# Refining a minibinder against a terminase small subunit

The target was the terminase small subunit from Actinomycetes, possibly just one domain of it, and the starting design was an 83-residue minibinder. All structures and binding outcomes described here were computed, not measured.

Target sequence: MVTAGETPPPPPPPPPAKPKTVTEAADSGTTRELLVAMRARIATAVEDANTPARDLAALTKRLVEVVRDIEAIDARAQREREDEHDGPAPDEAFDEAAI

Starting design: NEEDEAARGGYSREELRAIIVHPALTAIAIAILIAAANPHSPRAQRILRDAKRKLKKIFKENPEVPAEIMEDFMDLIDEIINQ

The binder lay against the target through its second and fourth helices. On helix 2, His22 hydrogen-bonded to the backbone of target Asp48 and Thr51, and Thr26 to that of target Val46. Binder Leu25, Ala29, Ile32, Leu33 and Ala36 covered a largely nonpolar strip formed by target Leu56, Thr60, Leu63 and Val64.

From helix 4, Ile69, Phe73 and Leu76 rested along the target between Ala53 and Lys61. Binder Glu79 formed a salt bridge with target Lys61, and the binder's last residue, Gln83, hydrogen-bonded to target Arg68.

Each variant was made from the template, meaning the best design up to that point. Below, residues belong to the binder unless assigned to the target.

## 1. A36I+D72R+F73Y+E79V

A36I+D72R+F73Y+E79V was predicted to be severely damaging. The variant could not be placed reliably, so only the old contacts offered clues. Valine could not keep Glu79's salt bridge to target Lys61, and Arg72 may have brought a repelling charge near target Arg54.

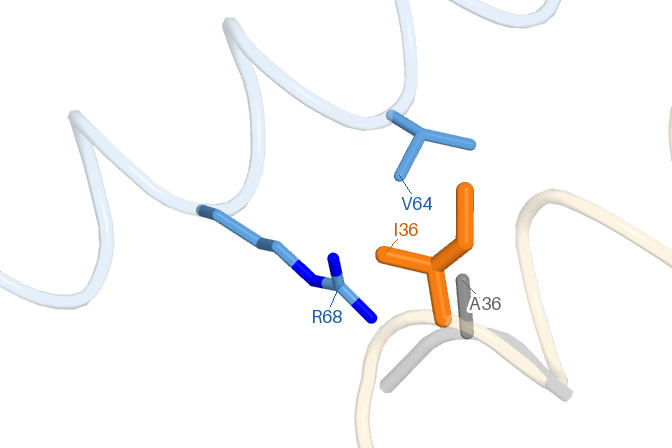
A36I overlaid on the template's pose near target Val64 and Arg68, with the old side chain gray, the new one orange and target residues blue. Dashes in these pictures mark polar contacts in a single prediction; the discussion ignores those that don't recur across predictions.

## 2. F73W+L76W+I80L+Q83M

F73W+L76W+I80L+Q83M was also predicted to be highly damaging, and yielded no dependable complex. Phe73 had rested on target Leu56 and Ala57, and Leu76 on target Thr60 and Lys61. Two tryptophans may have been too bulky for these closely packed helices.

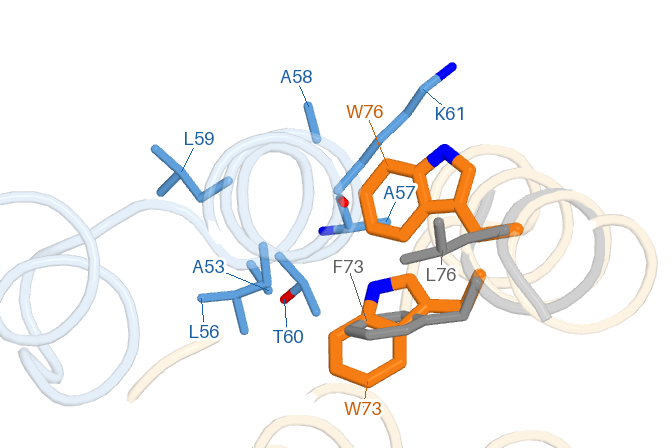
L76W and F73W overlaid on the template's pose, beside target Leu56, Ala57, Thr60 and Lys61.

## 3. A18N+L25V+Q83N

The prediction for A18N+L25V+Q83N was strongly damaging, with the binding mode unresolved. Shorter side chains might have cost Leu25 its contact with target Leu56 and Gln83 its hydrogen bond to target Arg68, although neither mutation was tested alone.

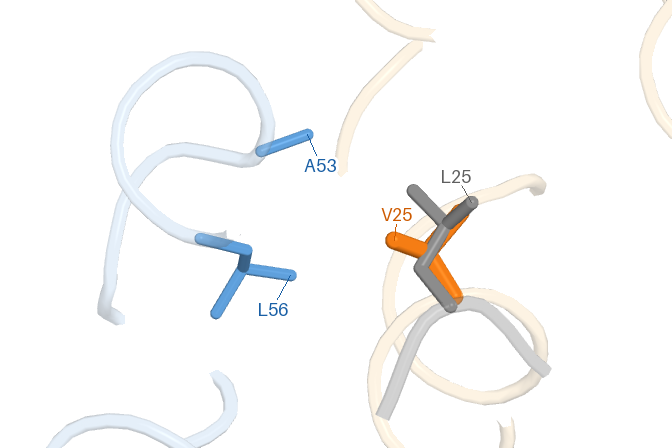
L25V beside target Ala53 and Leu56.

## 4. L33F+A36R+F73W

Together, L33F+A36R+F73W were predicted to be very damaging. All three enlarged side chains that already touched the target, and Arg36 added positive charge near target Arg68. Crowding or repulsion was plausible, but no trustworthy structure emerged to check either.

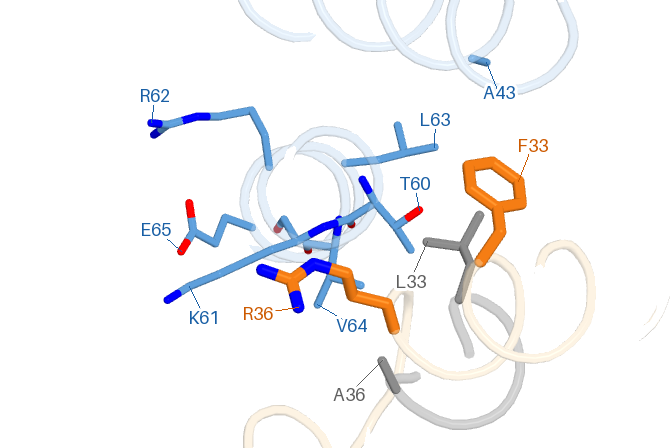
L33F and A36R overlaid on the template's pose, near target Thr60, Leu63 and Val64.

## 5. H22K+I30A+A37R

H22K+I30A+A37R was predicted to be advantageous and became the template. Lys22 kept histidine's hydrogen bonds to the backbone of target Asp48 and Thr51 and also bonded to that of target Ala49. A flexible side chain ending in an amine is well suited to a loop's exposed carbonyls.

Where Ala37 had made no lasting contact, Arg37 formed a salt bridge with target Glu71. Either gain could have offset the loss of Thr26's hydrogen bond to target Val46. Position 30 stayed out of the interface.

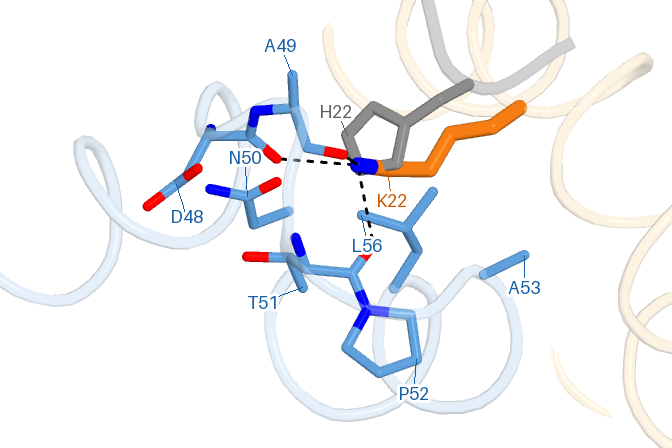
H22K at the target loop around Asp48, Ala49 and Thr51.

## 6. T26W+R37Y+I69W

On the new template, T26W+R37Y+I69W was predicted to be severely damaging, leaving the binder without a clear placement. Tyrosine could not preserve the salt bridge to target Glu71. The tryptophans may also have been too large, at position 26 beside target Val46 and at position 69 against target Ala53 and Arg54.

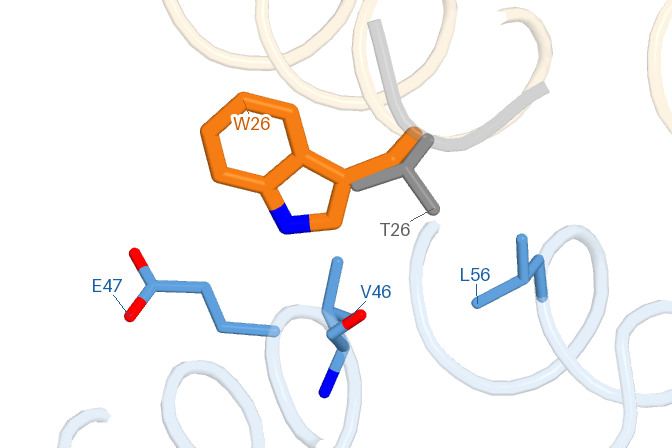
T26W beside target Val46, Glu47 and Leu56.

## 7. E15L+A29V+L76F+I80D

E15L+A29V+L76F+I80D came out as heavily damaging in the prediction, with no reliable complex. Ala29 and Leu76 had both leaned on target Thr60, so enlarging them together may have pushed the helices apart. Glu15 and Ile80 had only grazed the target.

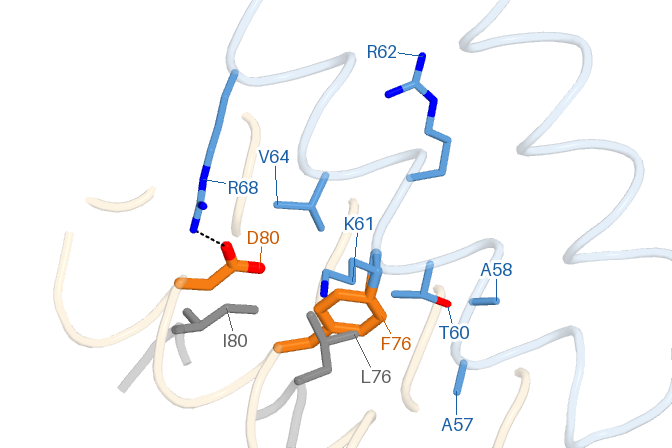
L76F and I80D near target Thr60, Lys61, Val64 and Arg68.

## 8. A6L+T26V+L33V+A36G

A6L+T26V+L33V+A36G was predicted to be advantageous, and all four mutations were carried forward. Val26, shaped like threonine but nonpolar, settled against target Leu56, which Thr26 had only brushed. Val33 retained contact with target Leu63 and Val64 while giving up target Thr60.

Gly36 traded alanine's contact with target Val64 for a backbone hydrogen bond to target Arg68, and Leu6 lay outside the interface. The smaller residues may have seated helix 2 better, though no single mutation could be credited.

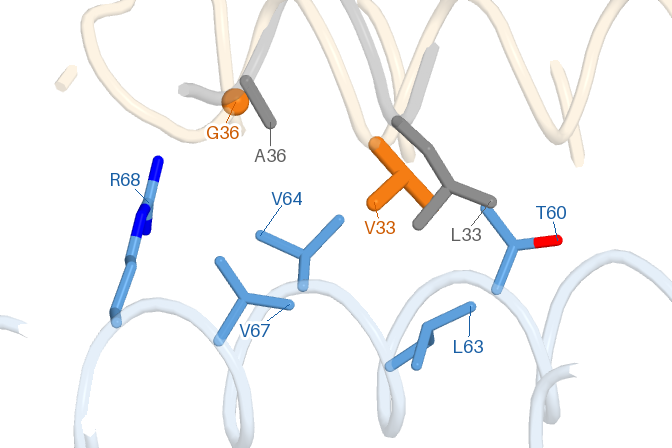
L33V and A36G facing target Leu63, Val64 and Arg68.

## 9. A29Q+P39Y+Q83E

A strongly damaging effect was predicted for A29Q+P39Y+Q83E, and its contacts could not be established. Glutamine may not have fitted where the small Ala29 met target Thr60. The other two mutations altered residues beside target Arg68 and could also have contributed.

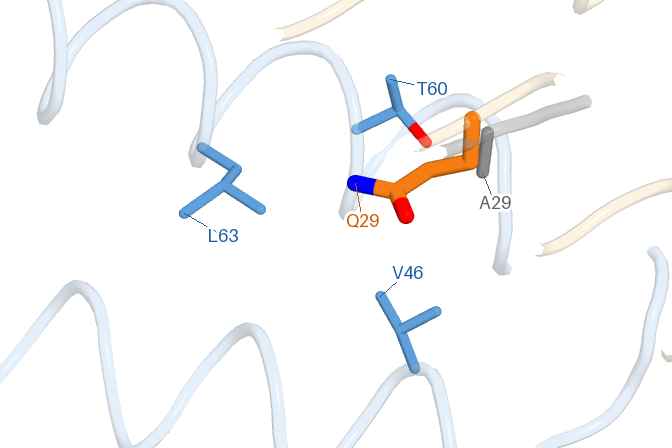
A29Q among target Val46, Thr60 and Leu63.

## 10. V26P+E79Q

V26P+E79Q was predicted to be damaging. Pro26 lost valine's contact with target Leu56 and only skimmed target Val46, while neutral Gln79 gave up the salt bridge to target Lys61. The missing charge, or proline's tendency to distort helices, probably outweighed a new contact between Val33 and target Val67.

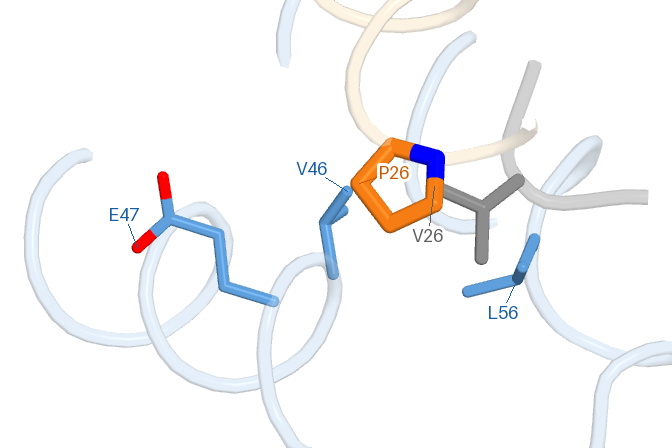
V26P beside target Val46, Glu47 and Leu56.

## 11. V26F+G36S

The pair V26F+G36S was predicted to be highly damaging. Phe26 lay on target Val46 and Glu47 instead of target Leu56. Ser36 touched target Val64 but lacked the backbone bond to target Arg68, and Val33 slipped off target Val64. The large ring or the added hydroxyl may have disturbed the fit, but these modest shifts did not explain so large a drop.

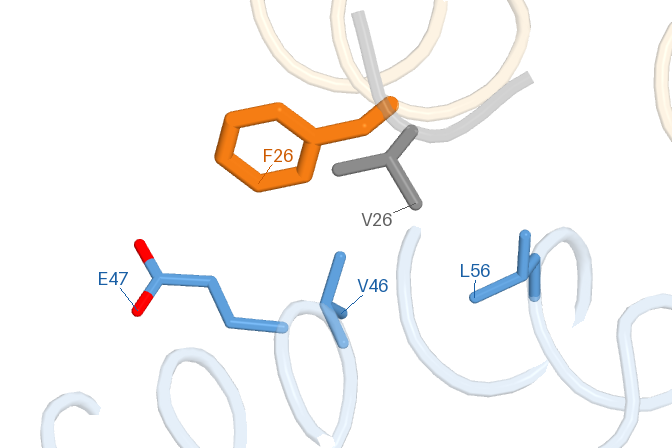
V26F beside target Val46, Glu47 and Leu56.

## 12. P23R+A29S

Predicted to be advantageous, P23R+A29S became the template. Ser29 kept alanine's packing against target Thr60 and added a hydrogen bond to it with little extra bulk. Lys22 also regained a contact with target Ala53 lost in variant 8. Arg23 had no stable partner on the target, but removing proline may have helped helix 2, so the gain could not be assigned to serine alone.

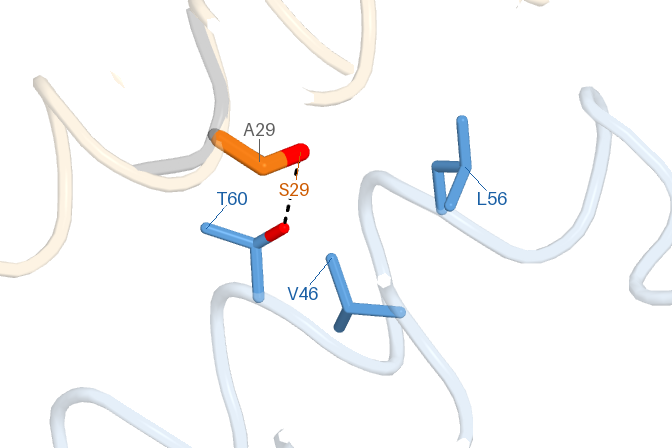
A29S with target Val46, Leu56 and Thr60.

## 13. D4A+G36A+K54R+I58L

D4A+G36A+K54R+I58L was predicted to be tolerated, with essentially no change, and the template was kept. Only position 36 touched the target, where alanine exchanged the bond to target Arg68 for contact with target Val64. Val26 lost target Leu56 and Val33 lost target Val64, suggesting that the same losses were not enough to account for variant 11.

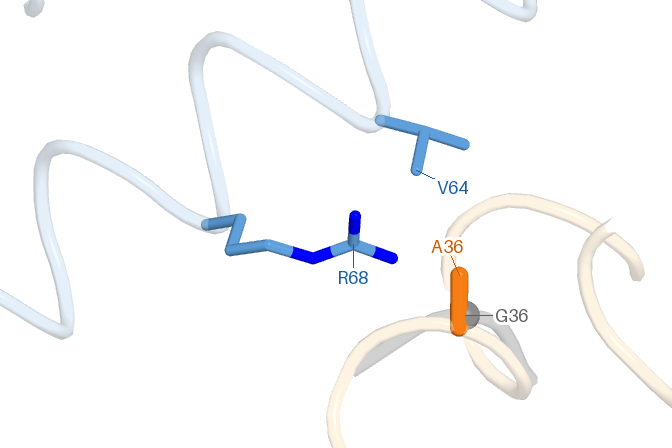
G36A near target Val64 and Arg68.

## 14. S29D+R37K+F73M+E79T

S29D+R37K+F73M+E79T was predicted to be severely damaging and gave no credible bound structure. Aspartate would have put a charge in the tight space against target Thr60, and Thr79 could not form a salt bridge with target Lys61. Met73 also removed the ring that had covered target Leu56 and Ala57.

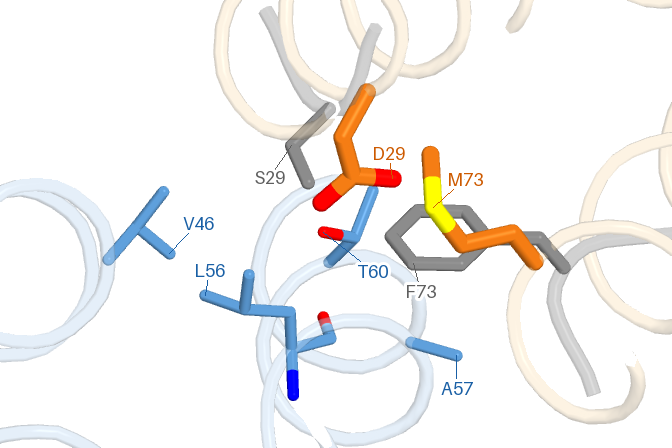
S29D and F73M overlaid on the template's pose, near target Leu56, Ala57 and Thr60.

## 15. K22N+F73M+L76Y+E79Q

For K22N+F73M+L76Y+E79Q, the predicted effect was very damaging, and the binder's position was uncertain. Short, neutral asparagine was unlikely to reproduce Lys22's bonds to the target loop. Meanwhile, helix 4 had two packing residues replaced and lost the charge that paired with target Lys61.

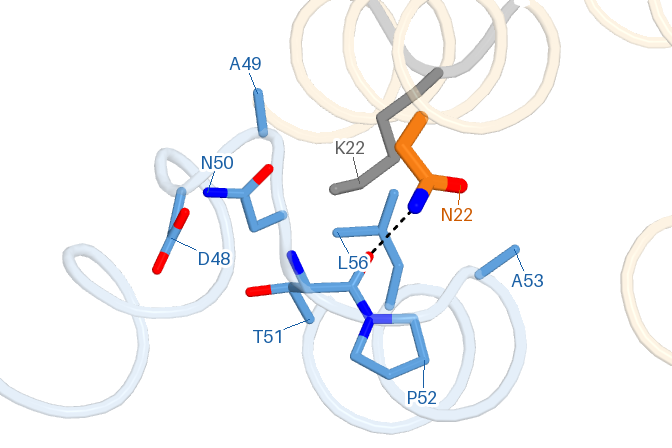
K22N beside target Asp48, Ala49 and Thr51.

## 16. K22M+S29Q+G36Y+I69F

K22M+S29Q+G36Y+I69F was likewise predicted to be strongly damaging, with no settled binding mode. Methionine's side chain could not donate hydrogen bonds to the target loop. Gln29 and Tyr36 probably added too much volume opposite target Thr60 and Arg68.

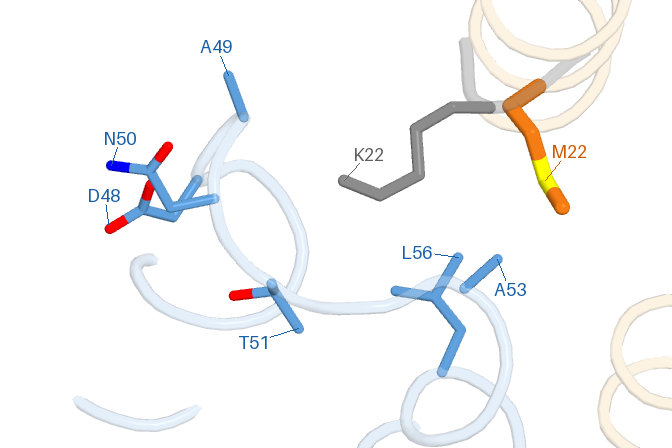
K22M overlaid on the template's pose, near target Asp48, Ala49 and Thr51.

## 17. S29Q+V33L+D72L+L76D

The prediction marked S29Q+V33L+D72L+L76D as heavily damaging, and offered no reliable interface. Asp76 removed the nonpolar side chain lying on target Thr60 and Lys61, and Gln29 may again have caused crowding. Leu33 was a weaker suspect, since earlier templates had accommodated it.

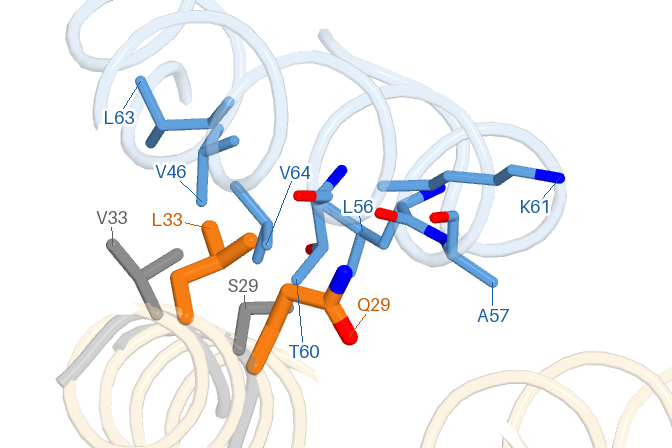
V33L and S29Q overlaid on the template's pose, facing target Thr60, Leu63 and Val64.

## 18. K22H+I32V+D72W+L76V

K22H+I32V+D72W+L76V was predicted to be damaging. His22 kept the hydrogen bond to the backbone of target Thr51 but not those to target Asp48 and Ala49, consistent with lysine suiting this loop better.

Val32 still met target Thr60, whereas Val76 left it for target Ala57 while keeping target Lys61, and Val26 lost target Leu56. New contacts from Trp72 to target Arg54 and from Phe73 to target Thr60 apparently did not compensate.

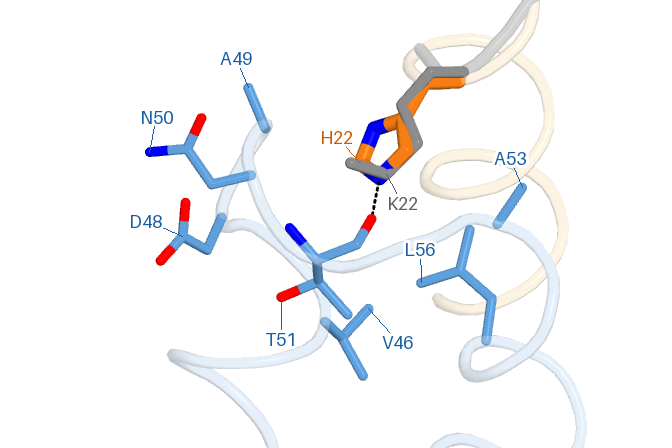
K22H with target Asp48, Ala49, Thr51 and Leu56.

## The final design

The best design was variant 12, which carried A6L+H22K+P23R+T26V+A29S+I30A+L33V+A36G+A37R. Together, these mutations were predicted to be highly advantageous over the start, and the interface was modelled with confidence.

Final sequence: NEEDELARGGYSREELRAIIVKRALVAISAAIVIAGRNPHSPRAQRILRDAKRKLKKIFKENPEVPAEIMEDFMDLIDEIINQ

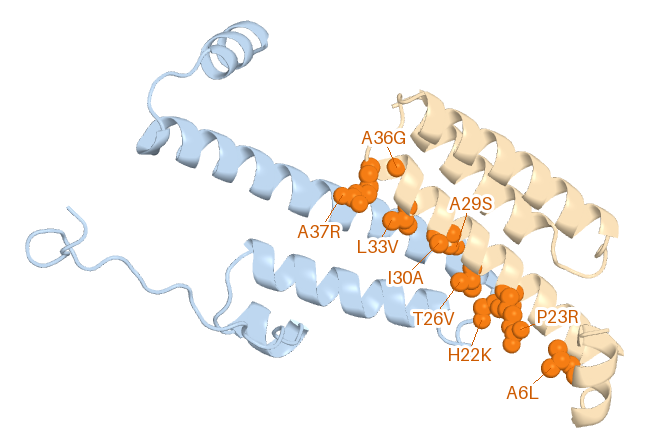
The final complex, with the target pale blue, the binder pale orange and side chains that differ from the start as orange spheres.

## What this target wants from a binder

The predictions favored a close-fitting, mostly nonpolar center with polar anchors at both ends. At one end, Lys22 donated hydrogen bonds to the backbone of target Asp48, Ala49 and Thr51. Toward the other, Arg37 paired with target Glu71, Glu79 with target Lys61, and Gln83 with target Arg68.

Between the anchors, the favored helix 2 carried compact residues: Val26 against target Val46, Glu47 and Leu56, Ser29 and Ile32 against target Thr60, Val33 against target Leu63 and Val64, and glycine or alanine at position 36. Helix 4 kept its hydrophobic Ile69, Phe73 and Leu76 along the target from Ala53 to Lys61.

The predictions disfavored variants with aromatics or proline at position 26, larger residues at 29 or 36, replacements for Phe73 or Leu76, or no charge at 22, 37 or 79. Because every variant combined mutations, these preferences are inferences from groups of changes.